# Substitutions in a minibinder against an Asterozoa SCP domain protein

The binder covers a surface made mostly of loops on an SCP domain-containing protein from Asterozoa. The patch mixes charged, polar and aromatic side chains. Every structure and every effect on binding described here is computed by prediction, and none is measured.

Target sequence: MPEDSLIEEFKESCLDAHNRLRKDYGAPPLKWADDVATQASNWAQNLAEKGYKQHSENQLLGENIHITTLDEDISGEGLVDLWEKETEYYDFDNPRWQKGTERFTQMVWKSTTEIGIAKAKMLNAERYVVVINYRPPGNTNRPNDFKKNVLPKQ

Starting binder, 79 residues: QREVETHRFAMRLAERAIEVLDGKTGEPVISQDDAAEFAFLLLQSDDLSERQRSRIFQALRRYGERNSPSILERLKAFQ

The two are predicted to dock like this:
């Protein structure tokens, strides 16, 4: 059905945009992992039913979440572009956790190798929730984790 | 340097509060009600990541569902 093919187009666009971004920031490409995508799908369905944004408690996966607005039909590439704007708040000369940058730093996290993307229609709303899971998780707080994993643009 | 240390300190405090709220500390230094108040203070802080805030929120929700409708009402402000 058209909705299903649009969701698949979203996933392909989002994965491709991740990998273009990662090349710009010196990280190897991500590959799709079906079990990671299943976790993203399960959580996206949970959020679609609850109607609000909330991170899963699965700390073995990194996680980015977006809820669309009524006026925004965002593509997968568009979402990656939106999150790259968080670089406005990220000081590459002092790599560390920095407020408002978590989605960007997870997208380019060098040691993350796998991704799964899910998009679900919210119940009782004309909106979608997008959940993206990453393995291994990024945004870890050991010394030098950000320095090693969030490189400046080439 | 101080922001990295403040963030790590806030993260450790959050983990401790979550453990007390979930009843996973055998002999907690503070009560669950006191841990809940501290958790609400952490939710107002700029020192936690969104992921950490979500974990605190979920711990408060579990505690409120078991023990305190007033906590659930307060949580609405953070959704």
């Amino acid at each position: 059905m058209p909705e299903d093919s649009l969701i698949e187009e979203f996933k392909e666009s989002c994965l491709d945009a991740h990998n273009r971004l990662r090349k710009d920031y010196g990280a190897p490409p991500l590959k799709w992992a079906d079990d990671v995508a299943t976790q993203a799908s399960n959580w996206a369905q949970n959020l679609a039913e609850k109607g609000y944004k909330q991170h899963s408690e699965n700390q073995l996966l990194g996680e980015n979440i977006h809820i669309t607005t009524l006026d925004e039909d965002i593509s997968g590439e568009g979402l990656v572009d939106l999150w790259e704007k968080e670089t406005e708040y990220y000081d590459f000369d002092n790599p560390r956790w920095q407020k408002g940058t978590e989605r960007f730093t997870q997208m380019v996290w060098k040691s993350t190798t796998e991704i799964g993307i899910a998009k679900a229609k919210m119940l009782n709303a004309e909106r979608y929730v997008v959940v993206i899971n990453y393995r291994p998780p990024g945004n870890t707080n050991r010394p030098n984790d950000f320095k090693k994993n969030v490189l400046p643009k080439q | 340097q101080r922001e990295v240390e403040t963030h790590r300190f806030a993260m450790r405090l959050a983990e401790r509060a979550i453990e007390v709220l979930d009843g996973k500390t055998g002999e907690p230094v503070i009560s669950q009600d006191d841990a809940a108040e501290f958790a609400f203070l952490l939710l107002q802080s700029d020192d936690l990541s969104e992921r950490q805030r979500s974990r605190i929120f979920q711990a408060l929700r579990r505690y409120g569902e078991r023990n305190s409708p007033s906590i659930l009402e307060r949580l609405k402000a953070f959704q």

The binder's third helix lies along the target loop from K53 to L61 and reaches target E102 and R103. Its first helix meets target R96, W97 and N141, and binder D46, in a loop, pairs with target K99. All substitutions are in the binder, and each candidate is made from the best design so far and compared with it.

## 1. R51T and Q79M

This candidate is a much poorer predicted binder and is dropped. Binder R51, in helix 3, rests against target H55 and hydrogen bonds to the backbone of target N58 and L61, whereas the terminal Q79 only grazes target Y52. The variant has no reliable pose, but threonine is probably too short to replace arginine's bonds.

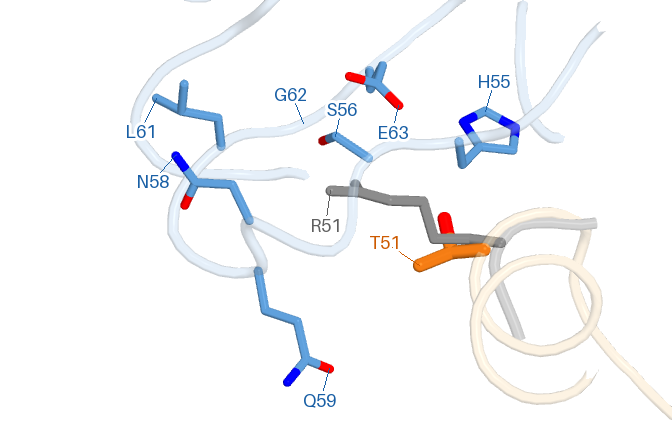
R51T overlaid on the earlier pose near target H55, N58 and L61, with the old side chain gray, the new one orange and target residues blue. These views use one predicted model apiece and draw its polar contacts as dashes; the text follows the consensus of the predictions, so the two can differ.

## 2. R51A and F57N

The pair is predicted to weaken binding greatly, and the model cannot place the binder with confidence. Alanine has nothing to offer the target backbone that R51 reaches. Binder F57, also in helix 3, only brushes target Q54, although its replacement may contribute.

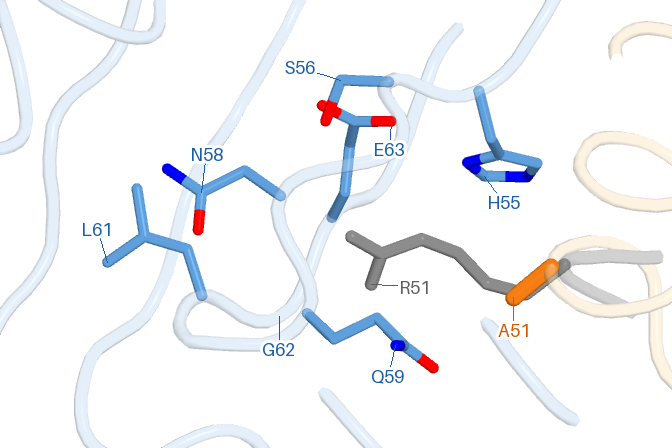
R51A superimposed on the earlier pose beside target H55, N58 and L61.

## 3. F40M and Q58D

These substitutions are expected to hurt. Binder Q58, in helix 3, packs against target Q54 and E57 and hydrogen bonds to the target H55 backbone. Aspartate trades these contacts for a hydrogen bond to Q54 and brings a negative charge close to E57, a plausible cost. Binder position 40, in helix 2, has no lasting target contact either way.

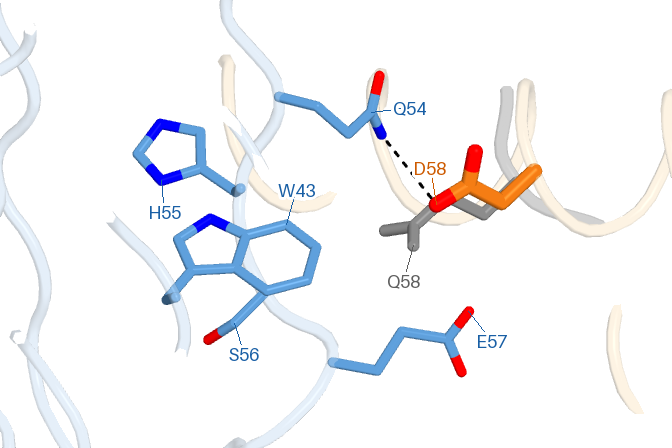
Q58D with target Q54, H55 and E57.

## 4. R8K and R51K

This candidate is a far poorer predicted binder, with no dependable pose. Binder R8, in helix 1, only skims target N141, R142 and P143. Both substitutions keep a positive charge, so charge alone seems insufficient. Lysine lacks the flat, branched guanidinium group that probably lets R51 bond to two backbone sites.

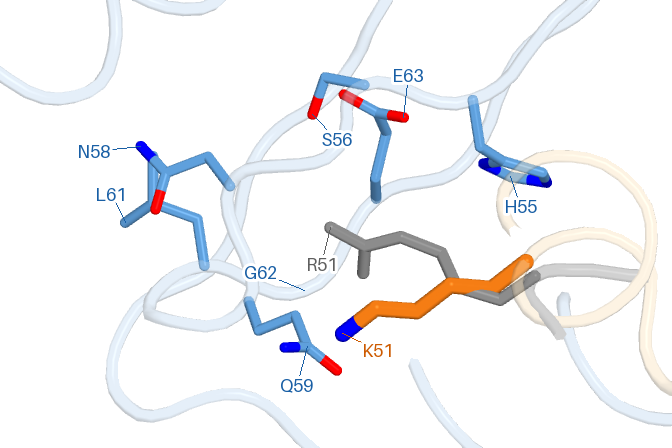
R51K placed on the earlier pose among target H55, N58 and L61.

## 5. E3P and Q58L

Predicted binding is about unchanged, so the starting design stays. Proline in helix 1 gives up the salt bridge from binder E3 to target R96. Leucine keeps the packing on target Q54 and E57 without the H55 backbone bond. Binder S54 gains a hydrogen bond to target Q54, while binder R61 comes near the similarly charged target K50. Gains and losses may cancel.

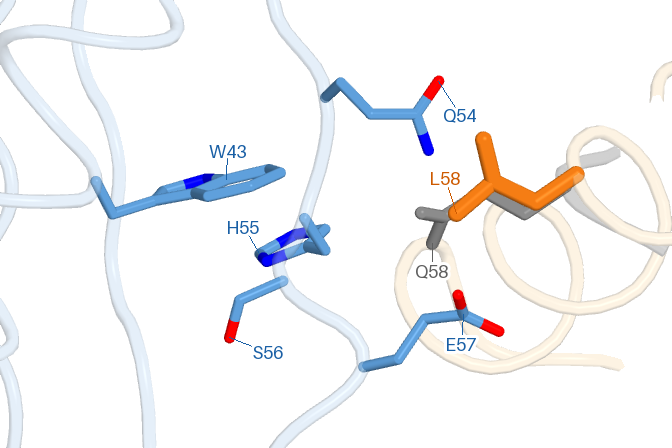
Q58L beside target Q54, H55 and E57.

## 6. E15D and Q58E

The pair is expected to make little difference and is not kept. Binder position 15, in helix 1, loses a faint contact with target Q59. Glutamate at 58 packs against and hydrogen bonds to target Q54, and binder E50 gains packing on target E102. Being longer than aspartate, glutamate may more easily keep its charge away from target E57.

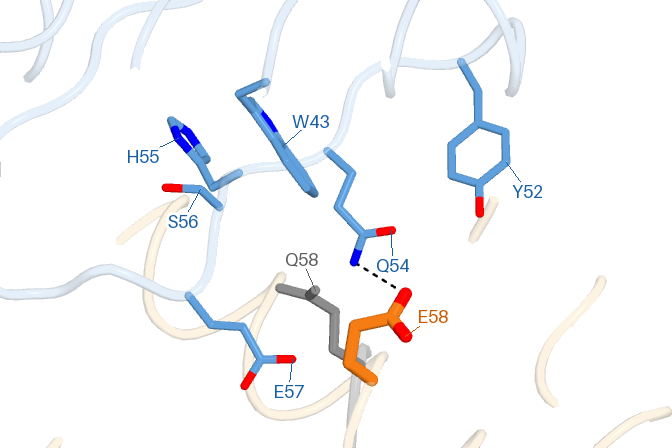
Q58E with target Q54, H55 and E57.

## 7. H7T and Q52S

These substitutions are predicted to weaken binding sharply, leaving the pose uncertain. Binder H7, in helix 1, lies against target W97 and hydrogen bonds to target N141, while Q52 in helix 3 makes no sustained contact. Losing a ring that both packs and bonds is the likelier cause.

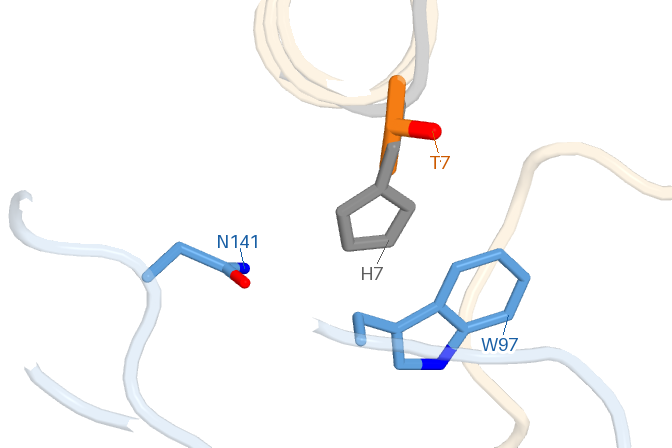
H7T overlaid on the earlier pose near target W97 and N141.

## 8. E50N and F57Y

This candidate is expected to hurt badly and yields no trustworthy pose. Binder E50, in helix 3, forms salt bridges with target K53 and R103 and a backbone hydrogen bond with target E102, despite that residue's like charge. Neutral asparagine cannot form the bridges, though the added hydroxyl at 57 could also matter.

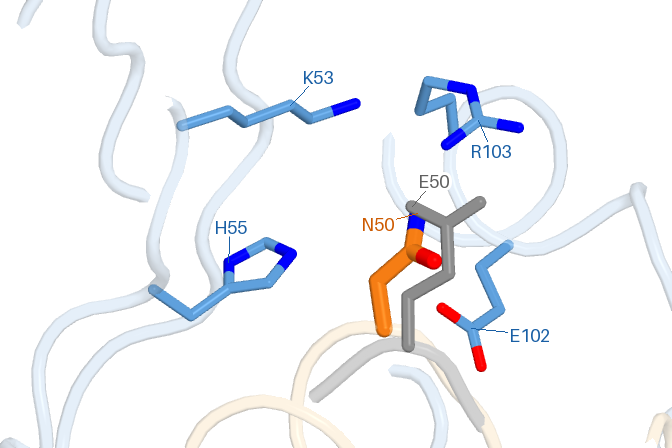
E50N laid over the earlier pose with target K53, E102 and R103.

## 9. E50A and F57H

The result is a much poorer predicted binder, which the model cannot dock reliably. Alanine removes the carboxylate between target K53 and R103, and histidine makes the lightly touching ring at 57 more polar. The same two positions change as in candidate 8, so their effects remain entangled.

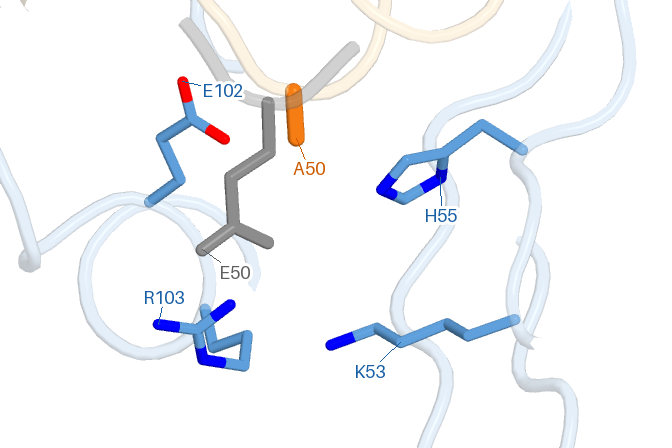
E50A on the earlier pose, near target K53, E102 and R103.

## 10. Q58S and I71F

Predicted binding stays roughly level, and the starting design remains the best design so far. Serine replaces glutamine's packing and backbone bond with a hydrogen bond to target Q54. Binder position 71, in helix 4, has no stable target contact before or after. Position 58 appears to tolerate a small neutral residue.

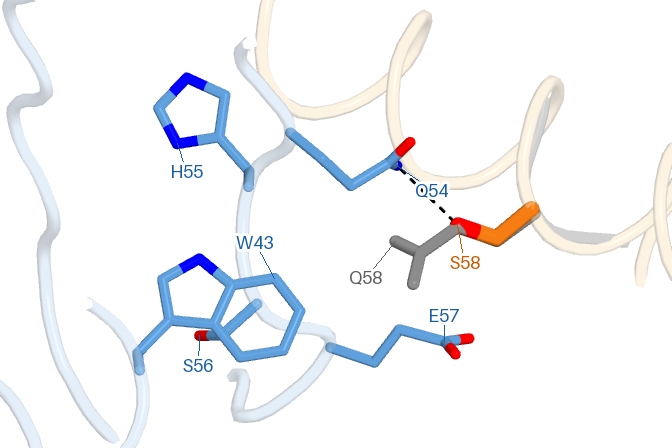
Q58S next to target Q54, H55 and E57.

## 11. E3T and R61Q

This candidate is a better predicted binder and becomes the best design so far. Threonine loses the salt bridge to target R96. In helix 3, binder R61 has no regular contact, whereas Q61 just reaches target Y52, and binder Q79 now packs against that tyrosine. The new packing may help, as may removing a positive charge near target K50, but neither is isolated.

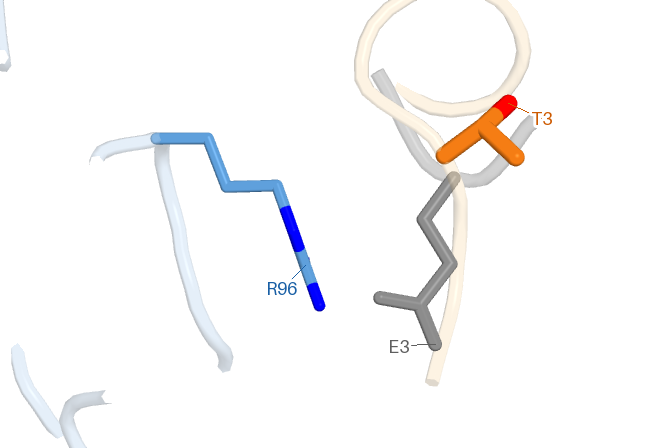
E3T beside target R96.

## 12. T3E and Q79R

The pair is predicted to strengthen binding and is carried forward along with Q61. Glutamate restores the bridge to target R96, and arginine at the binder's terminus continues to pack on target Y52, a suitable aromatic partner for a flat cation. Binder S49 regains a hydrogen bond to target E102 as binder E50 loses its backbone bond there. Either substitution could explain the gain.

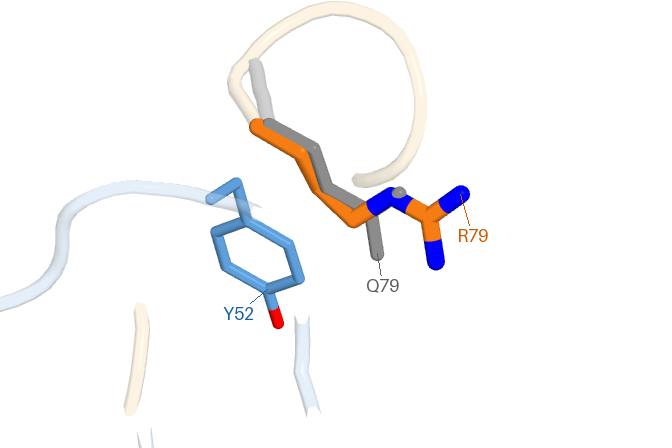
Q79R with target Y52.

## 13. D46Y and E50H

These substitutions are expected to hurt severely, and no credible pose emerges. Binder D46 pairs with target K99, and binder E50 with target K53 and R103. Neither replacement is normally negative, so the loss of these salt bridges is a likely explanation.

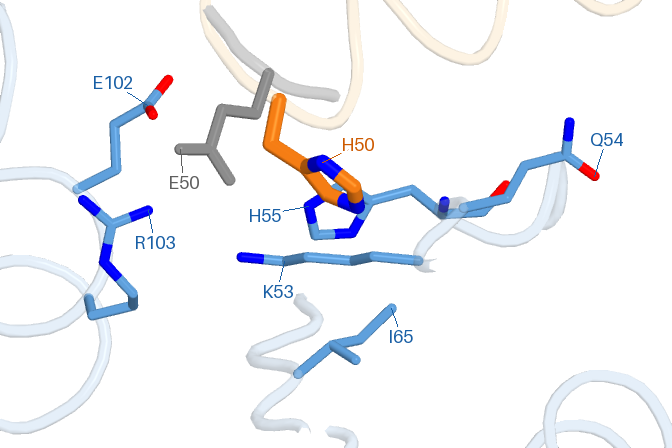
E50H superimposed on the earlier pose among target K53, E102 and R103.

## 14. E50M and R55N

This candidate is a far poorer predicted binder, with its placement unresolved. Methionine approximates glutamate's length but has no charge for target K53 and R103. Binder R55, in helix 3, packs against and hydrogen bonds to target Q59, which the shorter asparagine may not reach.

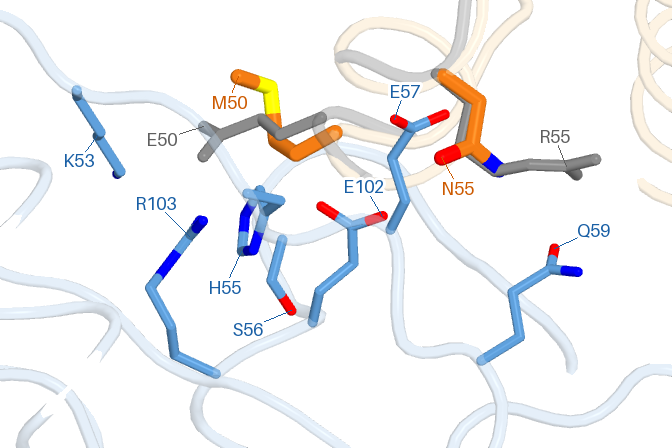
E50M and R55N overlaid on the earlier pose with target K53, Q59, E102 and R103.

## 15. L48V and Q58M

The pair is expected to help and joins Q61 and R79 in the best design so far. Binder loop position 48 only grazes target W97, before and after. Methionine keeps the packing on target Q54 and E57 but drops the H55 backbone bond.

Elsewhere, binder F57 settles against target Q54, and binder E50 gains packing and a backbone bond with target E102. Binder M11 loses its contact with target N141, and binder S49 its bond to E102. Flexible, neutral methionine may let helix 3 seat better, though V48 could share the credit.

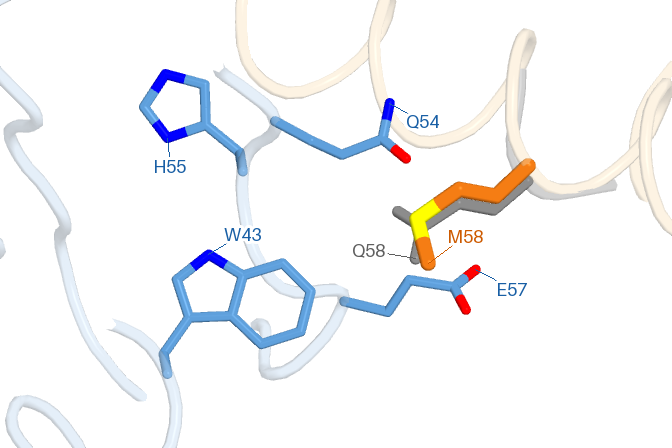
Q58M against target Q54, H55 and E57.

## 16. F57Y and R62M

These substitutions are predicted to weaken binding greatly, and the pose becomes unreliable. Binder F57 now packs against target Y52 and Q54, where an extra hydroxyl may fit poorly. Methionine also removes the charge with which binder R62, in helix 3, pairs with target E57. Either change could be responsible.

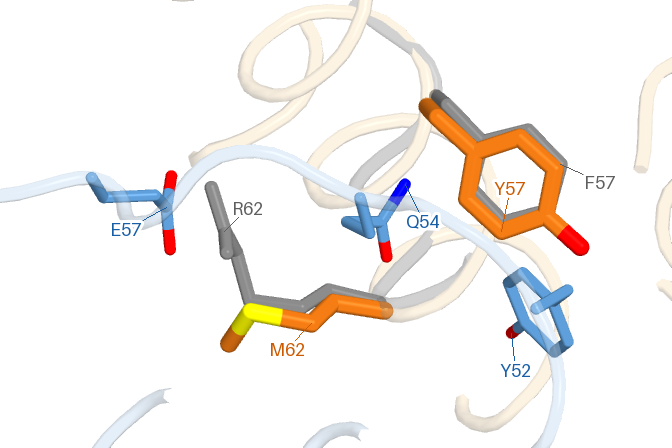
F57Y and R62M laid over the earlier pose near target Y52, Q54 and E57.

## 17. V48I and M58K

This candidate is a much poorer predicted binder. Isoleucine, like valine, hardly meets target W97. Lysine still packs on target Q54 and E57, but its positive charge sits near target K50, and binder E50 loses its bridge to target R103. Repulsion and the broken bridge plausibly outweigh the retained packing.

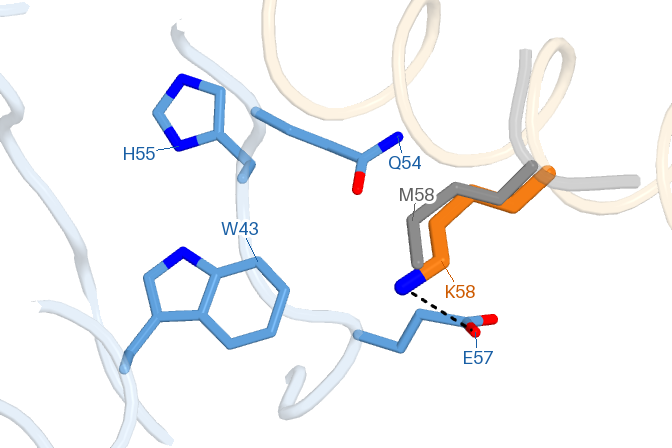
M58K with target Q54, H55 and E57.

## 18. H7F and E50D

The pair is expected to hurt and is not kept. Phenylalanine packs against target W97 and N141 but cannot make histidine's hydrogen bond. Aspartate keeps the contacts with target E102 and R103 yet loses the bridge to target K53, probably because it is shorter. New packing of binder S49 on W97 does not appear to compensate.

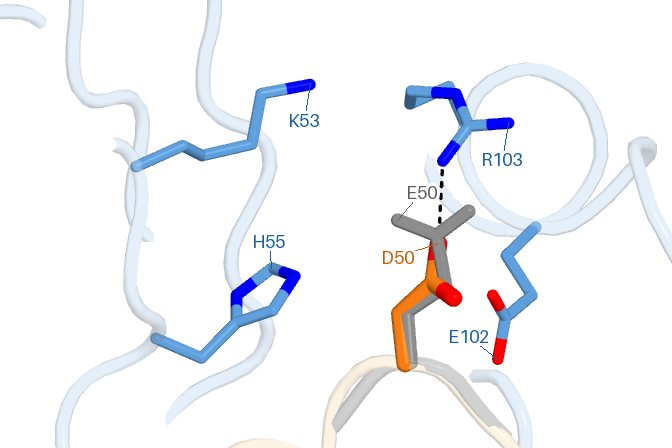
E50D among target K53, E102 and R103.

## What this target wants from a binder

Candidate 15 is the best overall, a far better predicted binder than the start, with a confidently modelled interface. It carries L48V, Q58M, R61Q and Q79R.

Final sequence: QREVETHRFAMRLAERAIEVLDGKTGEPVISQDDAAEFAFLLLQSDDVSERQRSRIFMALQRYGERNSPSILERLKAFR

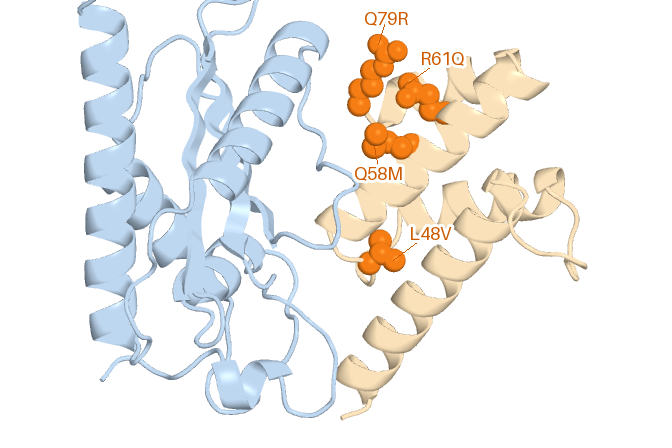
The final complex, with the target pale blue, the binder pale orange and side chains that differ from the start as orange spheres.

Because substitutions come in pairs, individual preferences are inferences. The predictions favor keeping the charged core of helix 3: glutamate at binder position 50 to span target K53 and R103, and arginine at 51 to reach the backbone of target N58 and L61. Every candidate that replaces either is a poorer predicted binder, even when the charge is preserved. They also favor histidine at 7, which combines packing on target W97 with a hydrogen bond to target N141.

With less direct support, they favor retaining binder D46 opposite target K99, R55 at target Q59, R62 at target E57 and F57 against target Y52 and Q54. Binder Q61 and R79 accompany predicted gains around target Y52, while the bridge from binder E3 appears dispensable.

Binder position 58 tolerates several side chains, with neutral methionine, alongside V48, faring best. The predictions argue against aspartate or lysine there, as each meets a like charge on the target, and against shortening or neutralizing the side chains at 50 and 51.